The target is a DUF2283 domain-containing protein from the DPANN group, or possibly one domain of it, and the binder is a 70-residue miniprotein. Every structure and every effect on binding described here comes from computation, not from a laboratory test.

Target sequence: MKTKNLIYNGIGKGVWNYDLKHDILLLKVKNLLYEKSVDIDDYTIHFDPGGLTMGLEIEDASKVLDVSKEALRQISFFRYDILIKGGRIQIKILLLTKSRNKELKLQQDIERVLEQEQTALEVSCSTK

Starting design: QIKIETKKAFLNNPEEQELAKKKLKELKEGKKEGKGKEVLDAISKKELKILYRYILSNEKDLEFLQEVNQ

A model of the two together, with the target as the first chain:
Amino acid sequence: MKTKNLIYNGIGKGVWNYDLKHDILLLKVKNLLYEKSVDIDDYTIHFDPGGLTMGLEIEDASKVLDVSKEALRQISFFRYDILIKGGRIQIKILLLTKSRNKELKLQQDIERVLEQEQTALEVSCSTK
Amino acid sequence: QIKIETKKAFLNNPEEQELAKKKLKELKEGKKEGKGKEVLDAISKKELKILYRYILSNEKDLEFLQEVNQ
Repeated sequence: MKTKNLIYNGIGKGVWNYDLKHDILLLKVKNLLYEKSVDIDDYTIHFDPGGLTMGLEIEDASKVLDVSKEALRQISFFRYDILIKGGRIQIKILLLTKSRNKELKLQQDIERVLEQEQTALEVSCSTK
Repeated sequence: QIKIETKKAFLNNPEEQELAKKKLKELKEGKKEGKGKEVLDAISKKELKILYRYILSNEKDLEFLQEVNQ
């Protein structure tokens, strides 16, 4: 399956949540409906009915993004892009935060190779 | 290797929907009493993720949750 959508969200406040206790960061794109989710490592990608990504959820966010938990409480701007092409997924994340009266720019560029489910089915069938 | 599994939205799970509604109500009541953070901190990781899926369709509820976290 190809997804052709890149989602940019220029919201600075009020459409994200960081839970300090569980270290989970949730980013939401404005004005899109939620339908379903896909889990990839520490990332959960949320999609609308049309297949547009409308949210990104990050577990172990301080570790995954290599940033202090306090910086994640001070996000002023976020943007993320998800591209799935040729059996690969790329997740690019940009955060602007404030720490100690300084604005910090955090960037992550994650690429993973997608596992083929067809191979898992063949192994299960062949064990008969 | 990353296994991608497309799962139906939790909106087709009435037990999770009722749990999320209950937790959101408790948070709103707790916020009114100045105890919103305490109620939020009592929510488990699994319950929080269920709550997220419930409020993803409502930006006001997500903004509310962020206010409780402040």

The starting design lies mainly against the target's strands. The binder's fourth helix sets L48, Y52 and L56 along a surface that includes target D19, I24, L26, Y34 and M54, while binder K45, K49 and R53 form salt bridges with acidic target residues. The fifth helix covers target V15 to N17 and K28 to N31. The binder's N-terminal loop runs beside target S37 to I40 and reaches R112 and L114. Each trial makes one replacement in the best design so far and is compared with that design.

Problem 1. Binder L62, in the fifth helix, rests on target V15 and K28. Judge the L62I variant: does predicted binding drop?

Solution. No, it climbs, and L62I is carried forward. Isoleucine keeps the old contacts and also reaches target W16 and L26. The two side chains are equally large and both hydrophobic, so the gain probably comes from shape, with branching nearer the backbone fitting this patch more closely.

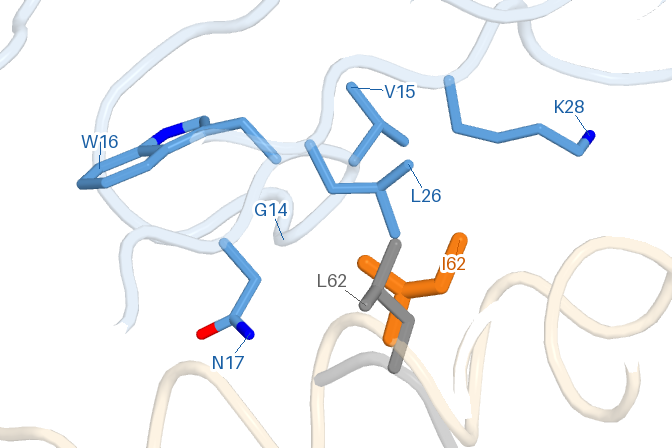
L62I beside target V15, W16, L26 and K28, with the old side chain in gray, the new one in orange and target residues in blue. Here and below, any dashes link polar atoms that lie close in one sampled model; the text goes by what most predictions agree on, which may be fewer bonds.

Problem 2. Binder L56, in the fourth helix, nestles among target L26, K28, Y34, H46 and M54. True or false: L56Q would boost predicted affinity.

Solution. False; predicted affinity goes down. Glutamine stays against target Y34 and H46 and hydrogen-bonds to the histidine, but loses L26, K28 and M54. A polar amide is probably a poor substitute for hydrophobic bulk in this largely nonpolar site.

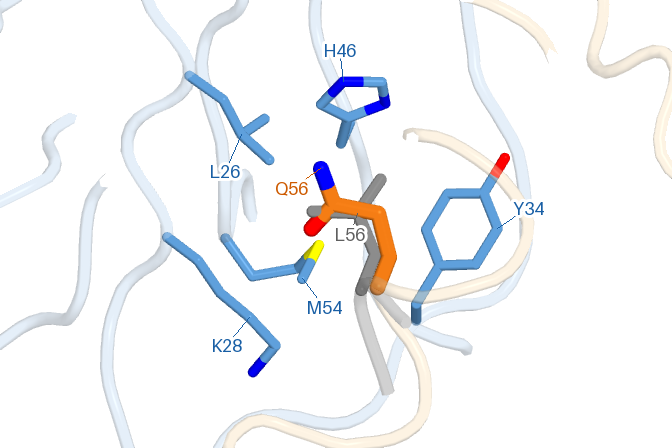
L56Q with target L26, K28, Y34, H46 and M54.

Problem 3. In the best design so far, binder R53 of the fourth helix leans on target Y34. Is R53V predicted to strengthen or weaken binding?

Solution. It is predicted to weaken it greatly. Valine still meets target Y34, and although binder K7 stops packing against target D39, the contacts hardly explain so large a loss. A short, branched, nonpolar residue may suit this helical position less than a long, flexible, polar one.

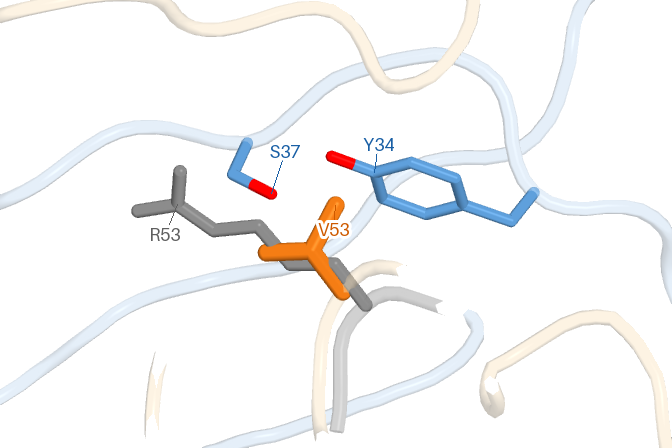
R53V with target Y34 and S37.

Problem 4. Binder E63, in the fifth helix, only grazes target V15. Is predicted binding preserved, improved or reduced following E63L?

Solution. Preserved, and the best design so far stands. Leucine settles onto target V15, and binder L11 picks up target E35. The added hydrophobic contact may be too peripheral to matter.

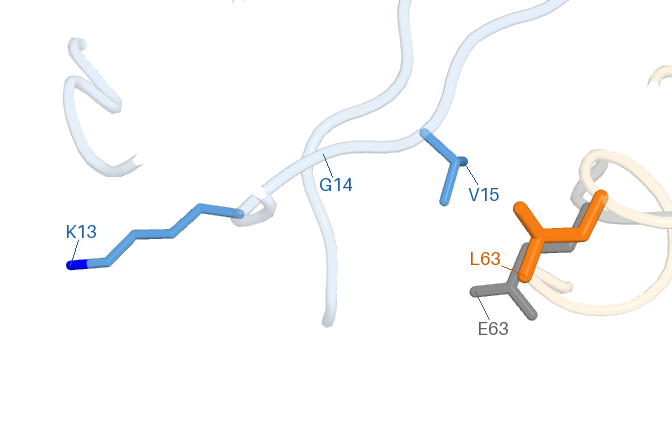
E63L with target K13, G14 and V15.

Problem 5. Binder I2, in the N-terminal loop, touches target D41 and R112. After I2Q, does predicted binding go down?

Solution. No, it stays level. Glutamine keeps target R112 and lets go of D41, while binder E63 gains a salt bridge with target K30. This position does not appear to need a hydrophobic side chain.

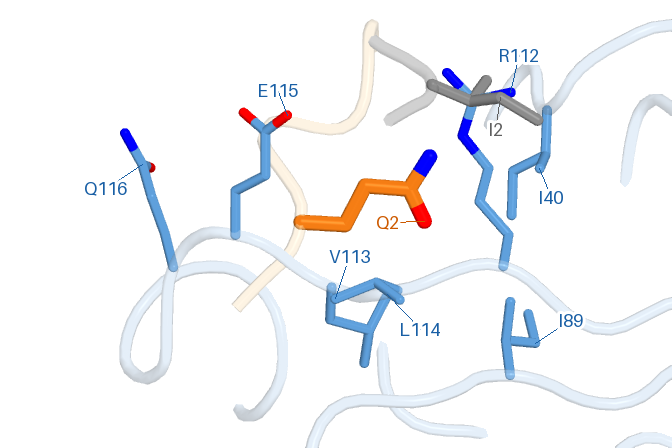
I2Q with target I40, R112, V113 and L114, the old binder overlaid on the new pose.

Problem 6. Binder R53 still lies against target Y34. Judge the R53Y variant: does predicted binding drop?

Solution. Yes, it drops, though less than with valine. Tyrosine keeps the contact with target Y34. Elsewhere, binder I2, I4 and L56 lose touch with target D41, I40 and L26 respectively, despite gains such as binder T6 meeting target K36. The rigid ring may be harder to accommodate than arginine's flexible chain.

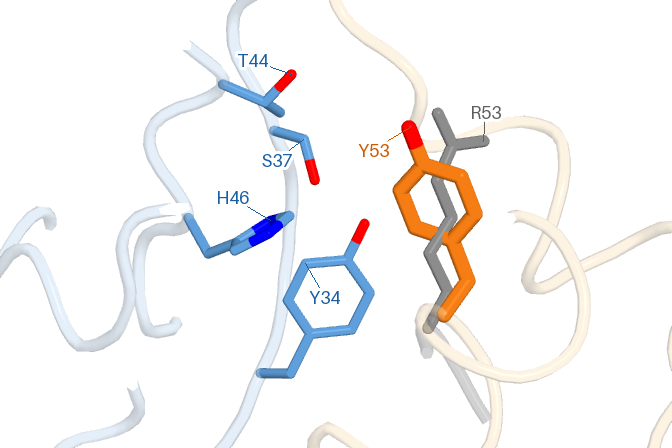
R53Y with target Y34, S37, T44 and H46.

Problem 7. Take binder R53 and its contact with target Y34 again. True or false: R53Q would raise predicted affinity.

Solution. False; predicted affinity stays level, although glutamine only brushes target Y34. Since valine and tyrosine both keep that contact and fare worse, neither it nor a positive charge seems decisive. What arginine and glutamine share is a flexible chain with a polar tip.

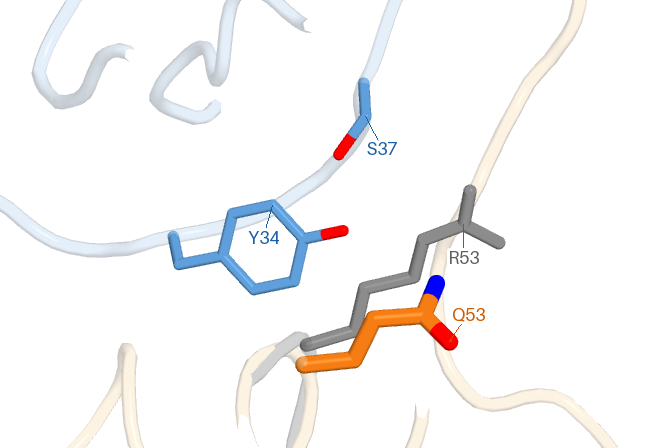
R53Q with target Y34 and S37.

Problem 8. Binder Y52, in the fourth helix, hydrogen-bonds to target N17 and lies against I24, L26 and E57. Is Y52L predicted to strengthen or weaken binding?

Solution. Neither; predicted binding stays about the same. Leucine keeps only target L26, while binder Q66 gains packing and a backbone hydrogen bond with target N17. Covering L26 may be enough here, or Q66 may make up for the missing hydroxyl.

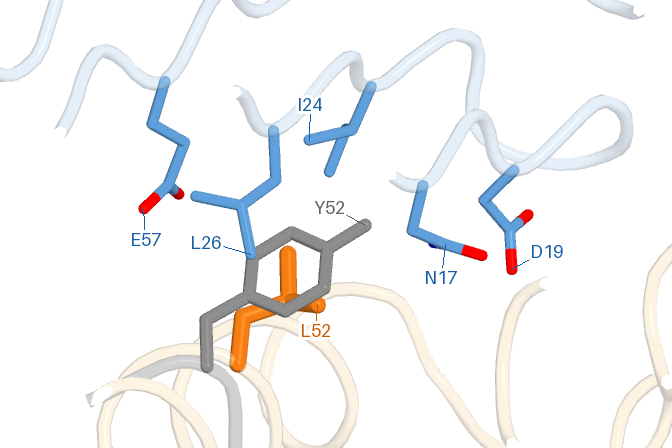
Y52L with target N17, I24, L26 and E57.

Problem 9. Binder K7, in the N-terminal loop, makes a backbone-to-backbone hydrogen bond with target S37 and packs against D39 in a salt bridge. Is predicted binding preserved, improved or reduced following K7Q?

Solution. Preserved. Glutamine gives up these interactions and merely skims target V38. The contacts do not explain why this costs nothing, though the loop may contribute little to begin with.

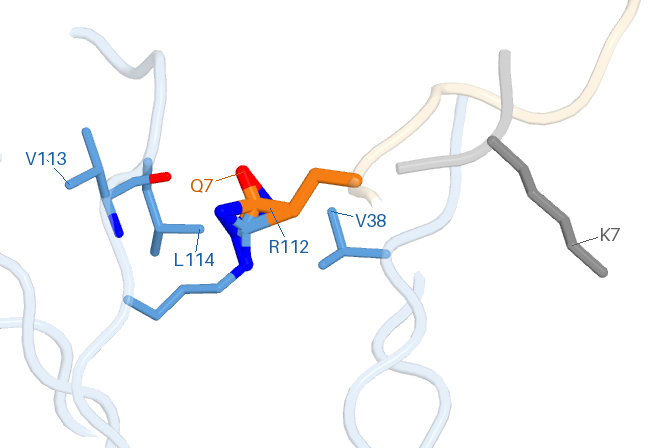
K7Q with target V38, R112, V113 and L114, the old binder overlaid on the new pose.

Problem 10. Binder Q1, at the tip of the chain, is in faint contact with target E115. After Q1W, does predicted binding go down?

Solution. No, it stays level. Tryptophan spreads over target V113, L114 and E115, while binder I2 loses target D41 and binder L56 loses target L26. Those losses may cancel the gain, or a chain end may be too mobile to profit from extra packing.

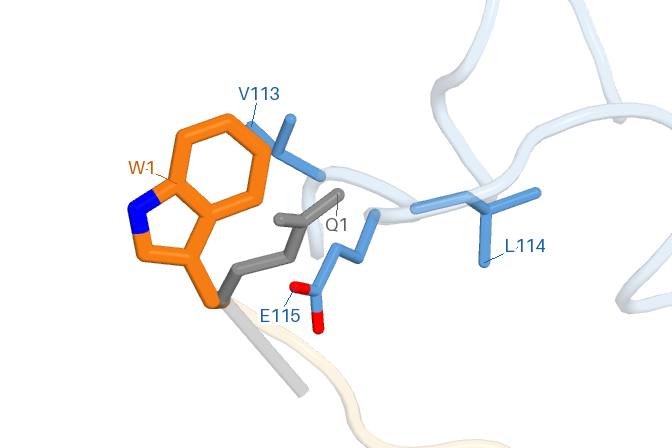
Q1W with target V113, L114 and E115.

Problem 11. Binder K3, in the same loop, lightly touches target D39 and Q118. Judge the K3M variant: does predicted binding drop?

Solution. No, it holds steady. Methionine likewise only grazes target D39, and binder L11 gains contact with target E35. With so little engagement, the lysine's charge probably adds little.

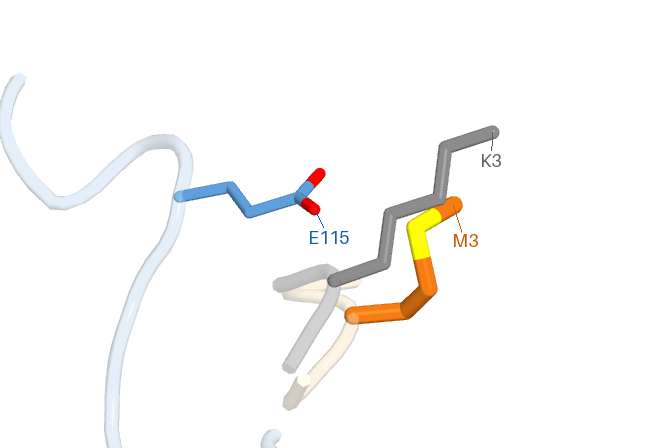
K3M with target E115.

Problem 12. Binder K49, in the fourth helix, forms salt bridges with target E57 and E59. True or false: K49Q would boost predicted affinity.

Solution. False; predicted affinity is essentially unchanged. Glutamine hydrogen-bonds to both glutamates and rests on target I24. A neutral hydrogen-bond donor apparently serves this acidic patch about as well as a positive charge.

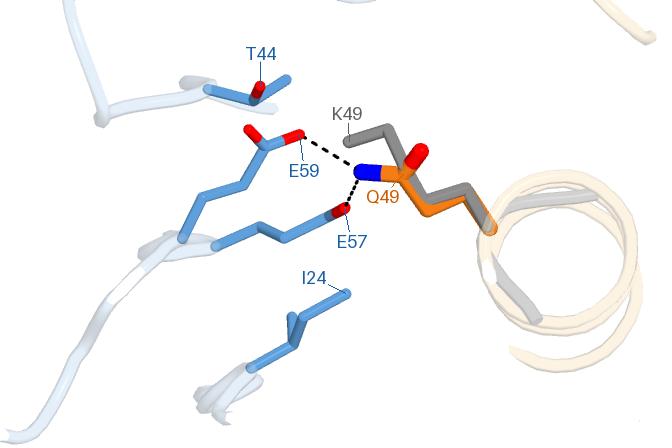
K49Q with target I24, E57 and E59.

Problem 13. Return to binder L56, among target L26, K28, Y34, H46 and M54. Is L56F predicted to strengthen or weaken binding?

Solution. Neither; predicted binding stays about the same. Phenylalanine keeps all these partners except M54, and the binder shifts its pose. Binder E5 moves its backbone hydrogen bond from target D39 to S37, and binder K3 takes over at D39. Unlike glutamine, the ring seems to supply the nonpolar surface this site needs.

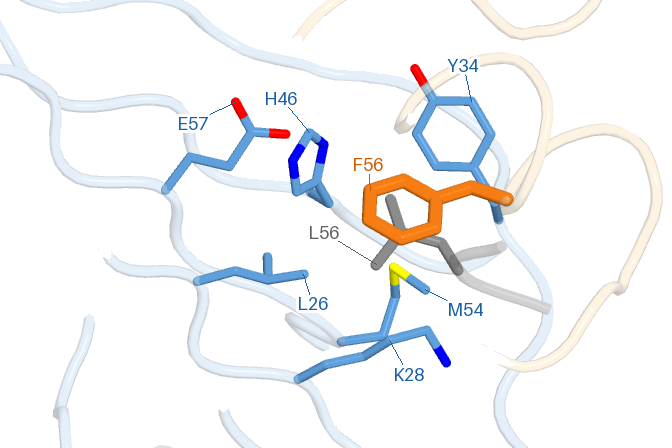
L56F with target L26, K28, Y34, H46 and M54.

Problem 14. Binder L56 again starts against target L26, K28, Y34, H46 and M54. Is predicted binding preserved, improved or reduced following L56Y?

Solution. Preserved, so leucine stays. Tyrosine keeps every partner, adds target G55 and hydrogen-bonds to the backbone of target L27. The pose shifts and the N-terminal loop rearranges as with phenylalanine. The site appears to accept a ring without rewarding its additional contacts.

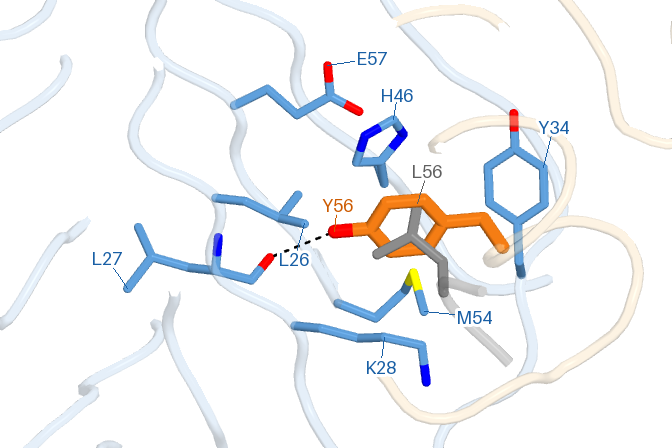
L56Y with target L26, L27, K28, Y34, H46 and M54.

Problem 15. Binder K3 has only its light contacts with target D39 and Q118. After K3S, does predicted binding go down?

Solution. No, it stays level. Serine makes no lasting contact with the target. Binder E5 loses its backbone hydrogen bond to target D39 but also escapes that residue's like charge. Together with K3M, this suggests that the side chain here matters little.

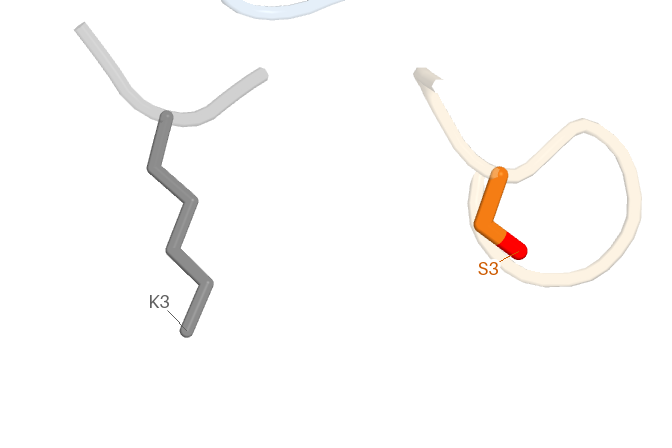
K3S, with the old binder overlaid on the new pose and no target residue near enough to draw.

Problem 16. Binder E59, in the fifth helix, packs against target K28 and K30, forms a salt bridge with K28 and hydrogen-bonds to the backbone of N31. Judge the E59D variant: does predicted binding drop?

Solution. No, it climbs, and E59D joins L62I in the best design so far. Aspartate keeps the salt bridge, the hydrogen bond and the packing on target K30. Binder S57 now meets target L33 and binder L11 meets target E35, although binder K49 loses its bridge to target E57. The shorter acid may hold the same polar partners with less flexibility and let the neighboring loop settle closer.

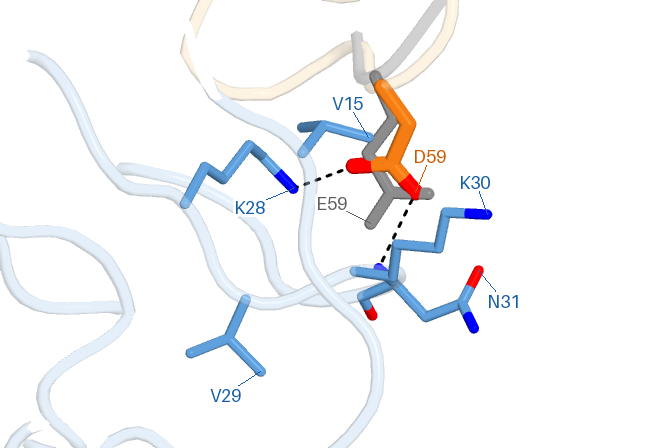
E59D with target K28, V29, K30 and N31.

Problem 17. Binder L40, in the third helix, just reaches target D19. True or false: L40I would raise predicted affinity.

Solution. False; predicted affinity stays level. Isoleucine is just as loosely engaged with target D19, and binder Q70 gains a backbone hydrogen bond with target R73. The exchange that helps at position 62 probably has too little target surface to work with here.

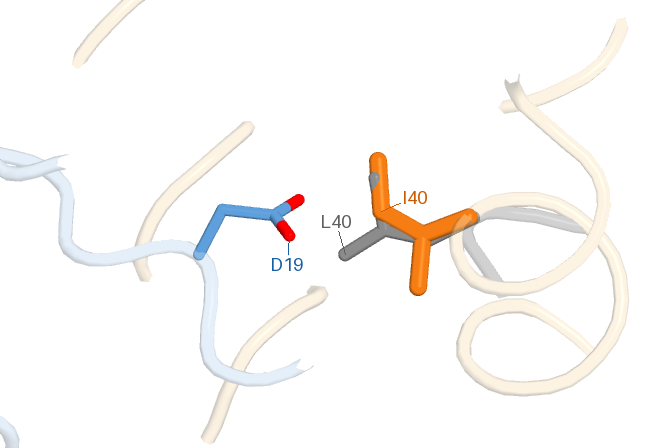
L40I with target D19.

Problem 18. Binder L48, in the fourth helix, sits against target D19 and H22. Is L48Y predicted to strengthen or weaken binding?

Solution. It is predicted to weaken it. Tyrosine keeps target D19 and hydrogen-bonds to N17, but leaves H22. The longer, rigid side chain probably cannot occupy leucine's place, and the new hydrogen bond does not appear to repay the lost packing.

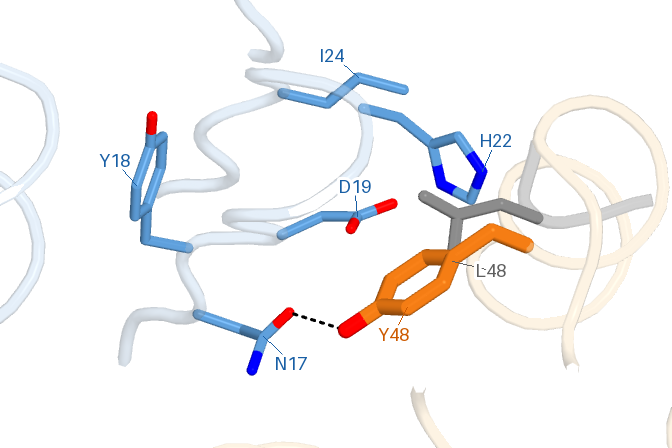
L48Y with target N17, D19, H22 and I24.

Problem 19. Binder L65, in the fifth helix, rests on target N17. Is predicted binding preserved, improved or reduced following L65Y?

Solution. Reduced, and by a large margin. Tyrosine stays on target N17 and adds a hydrogen bond to D19. Farther away, binder L56 trades target M54 for K28, and binder S57 loses both its packing on target L33 and its hydrogen bond to the backbone of Y34. The bulky ring may unseat this part of the binder, though the local contacts alone do not explain the size of the loss.

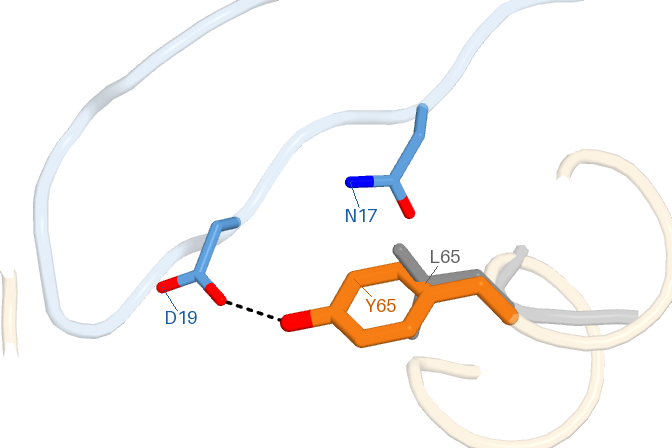
L65Y with target N17 and D19.

The best design overall carries L62I and E59D. It is predicted to bind better than the starting design, and its interface is modelled with confidence.

Final design: QIKIETKKAFLNNPEEQELAKKKLKELKEGKKEGKGKEVLDAISKKELKILYRYILSNDKDIEFLQEVNQ

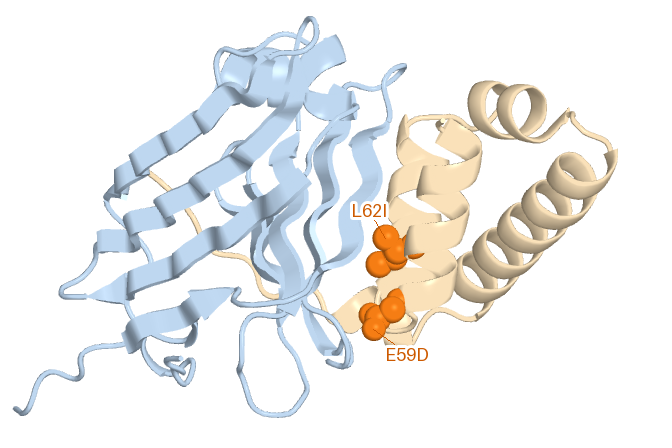
The whole final complex, with the target in pale blue, the binder in pale orange and the side chains that differ from the start as orange spheres.

Against this target, the predictions favor an interface carried by the binder's fourth and fifth helices. They favor isoleucine at binder position 62, against target V15, W16, L26 and K28, and aspartate at binder position 59, facing target K28, K30 and N31. Binder position 56 calls for a sizeable hydrophobic side chain near target L26, Y34 and H46, with leucine, phenylalanine and tyrosine doing about equally well. Leucine is preferred at binder positions 48 and 65, and a flexible polar residue, arginine or glutamine, at 53.

There is more freedom elsewhere in the binder: 49 accepts lysine or glutamine, 52 accepts tyrosine or leucine, and the replacements tried at 1, 2, 3, 7, 40 and 63 make little predicted difference. The predictions argue against glutamine at 56, valine or tyrosine at 53, and tyrosine at 48 or 65. At positions 48, 56 and 65, a new hydrogen bond accompanies weaker predicted binding in those variants, so a side chain's fit appears to count for more than an added polar contact.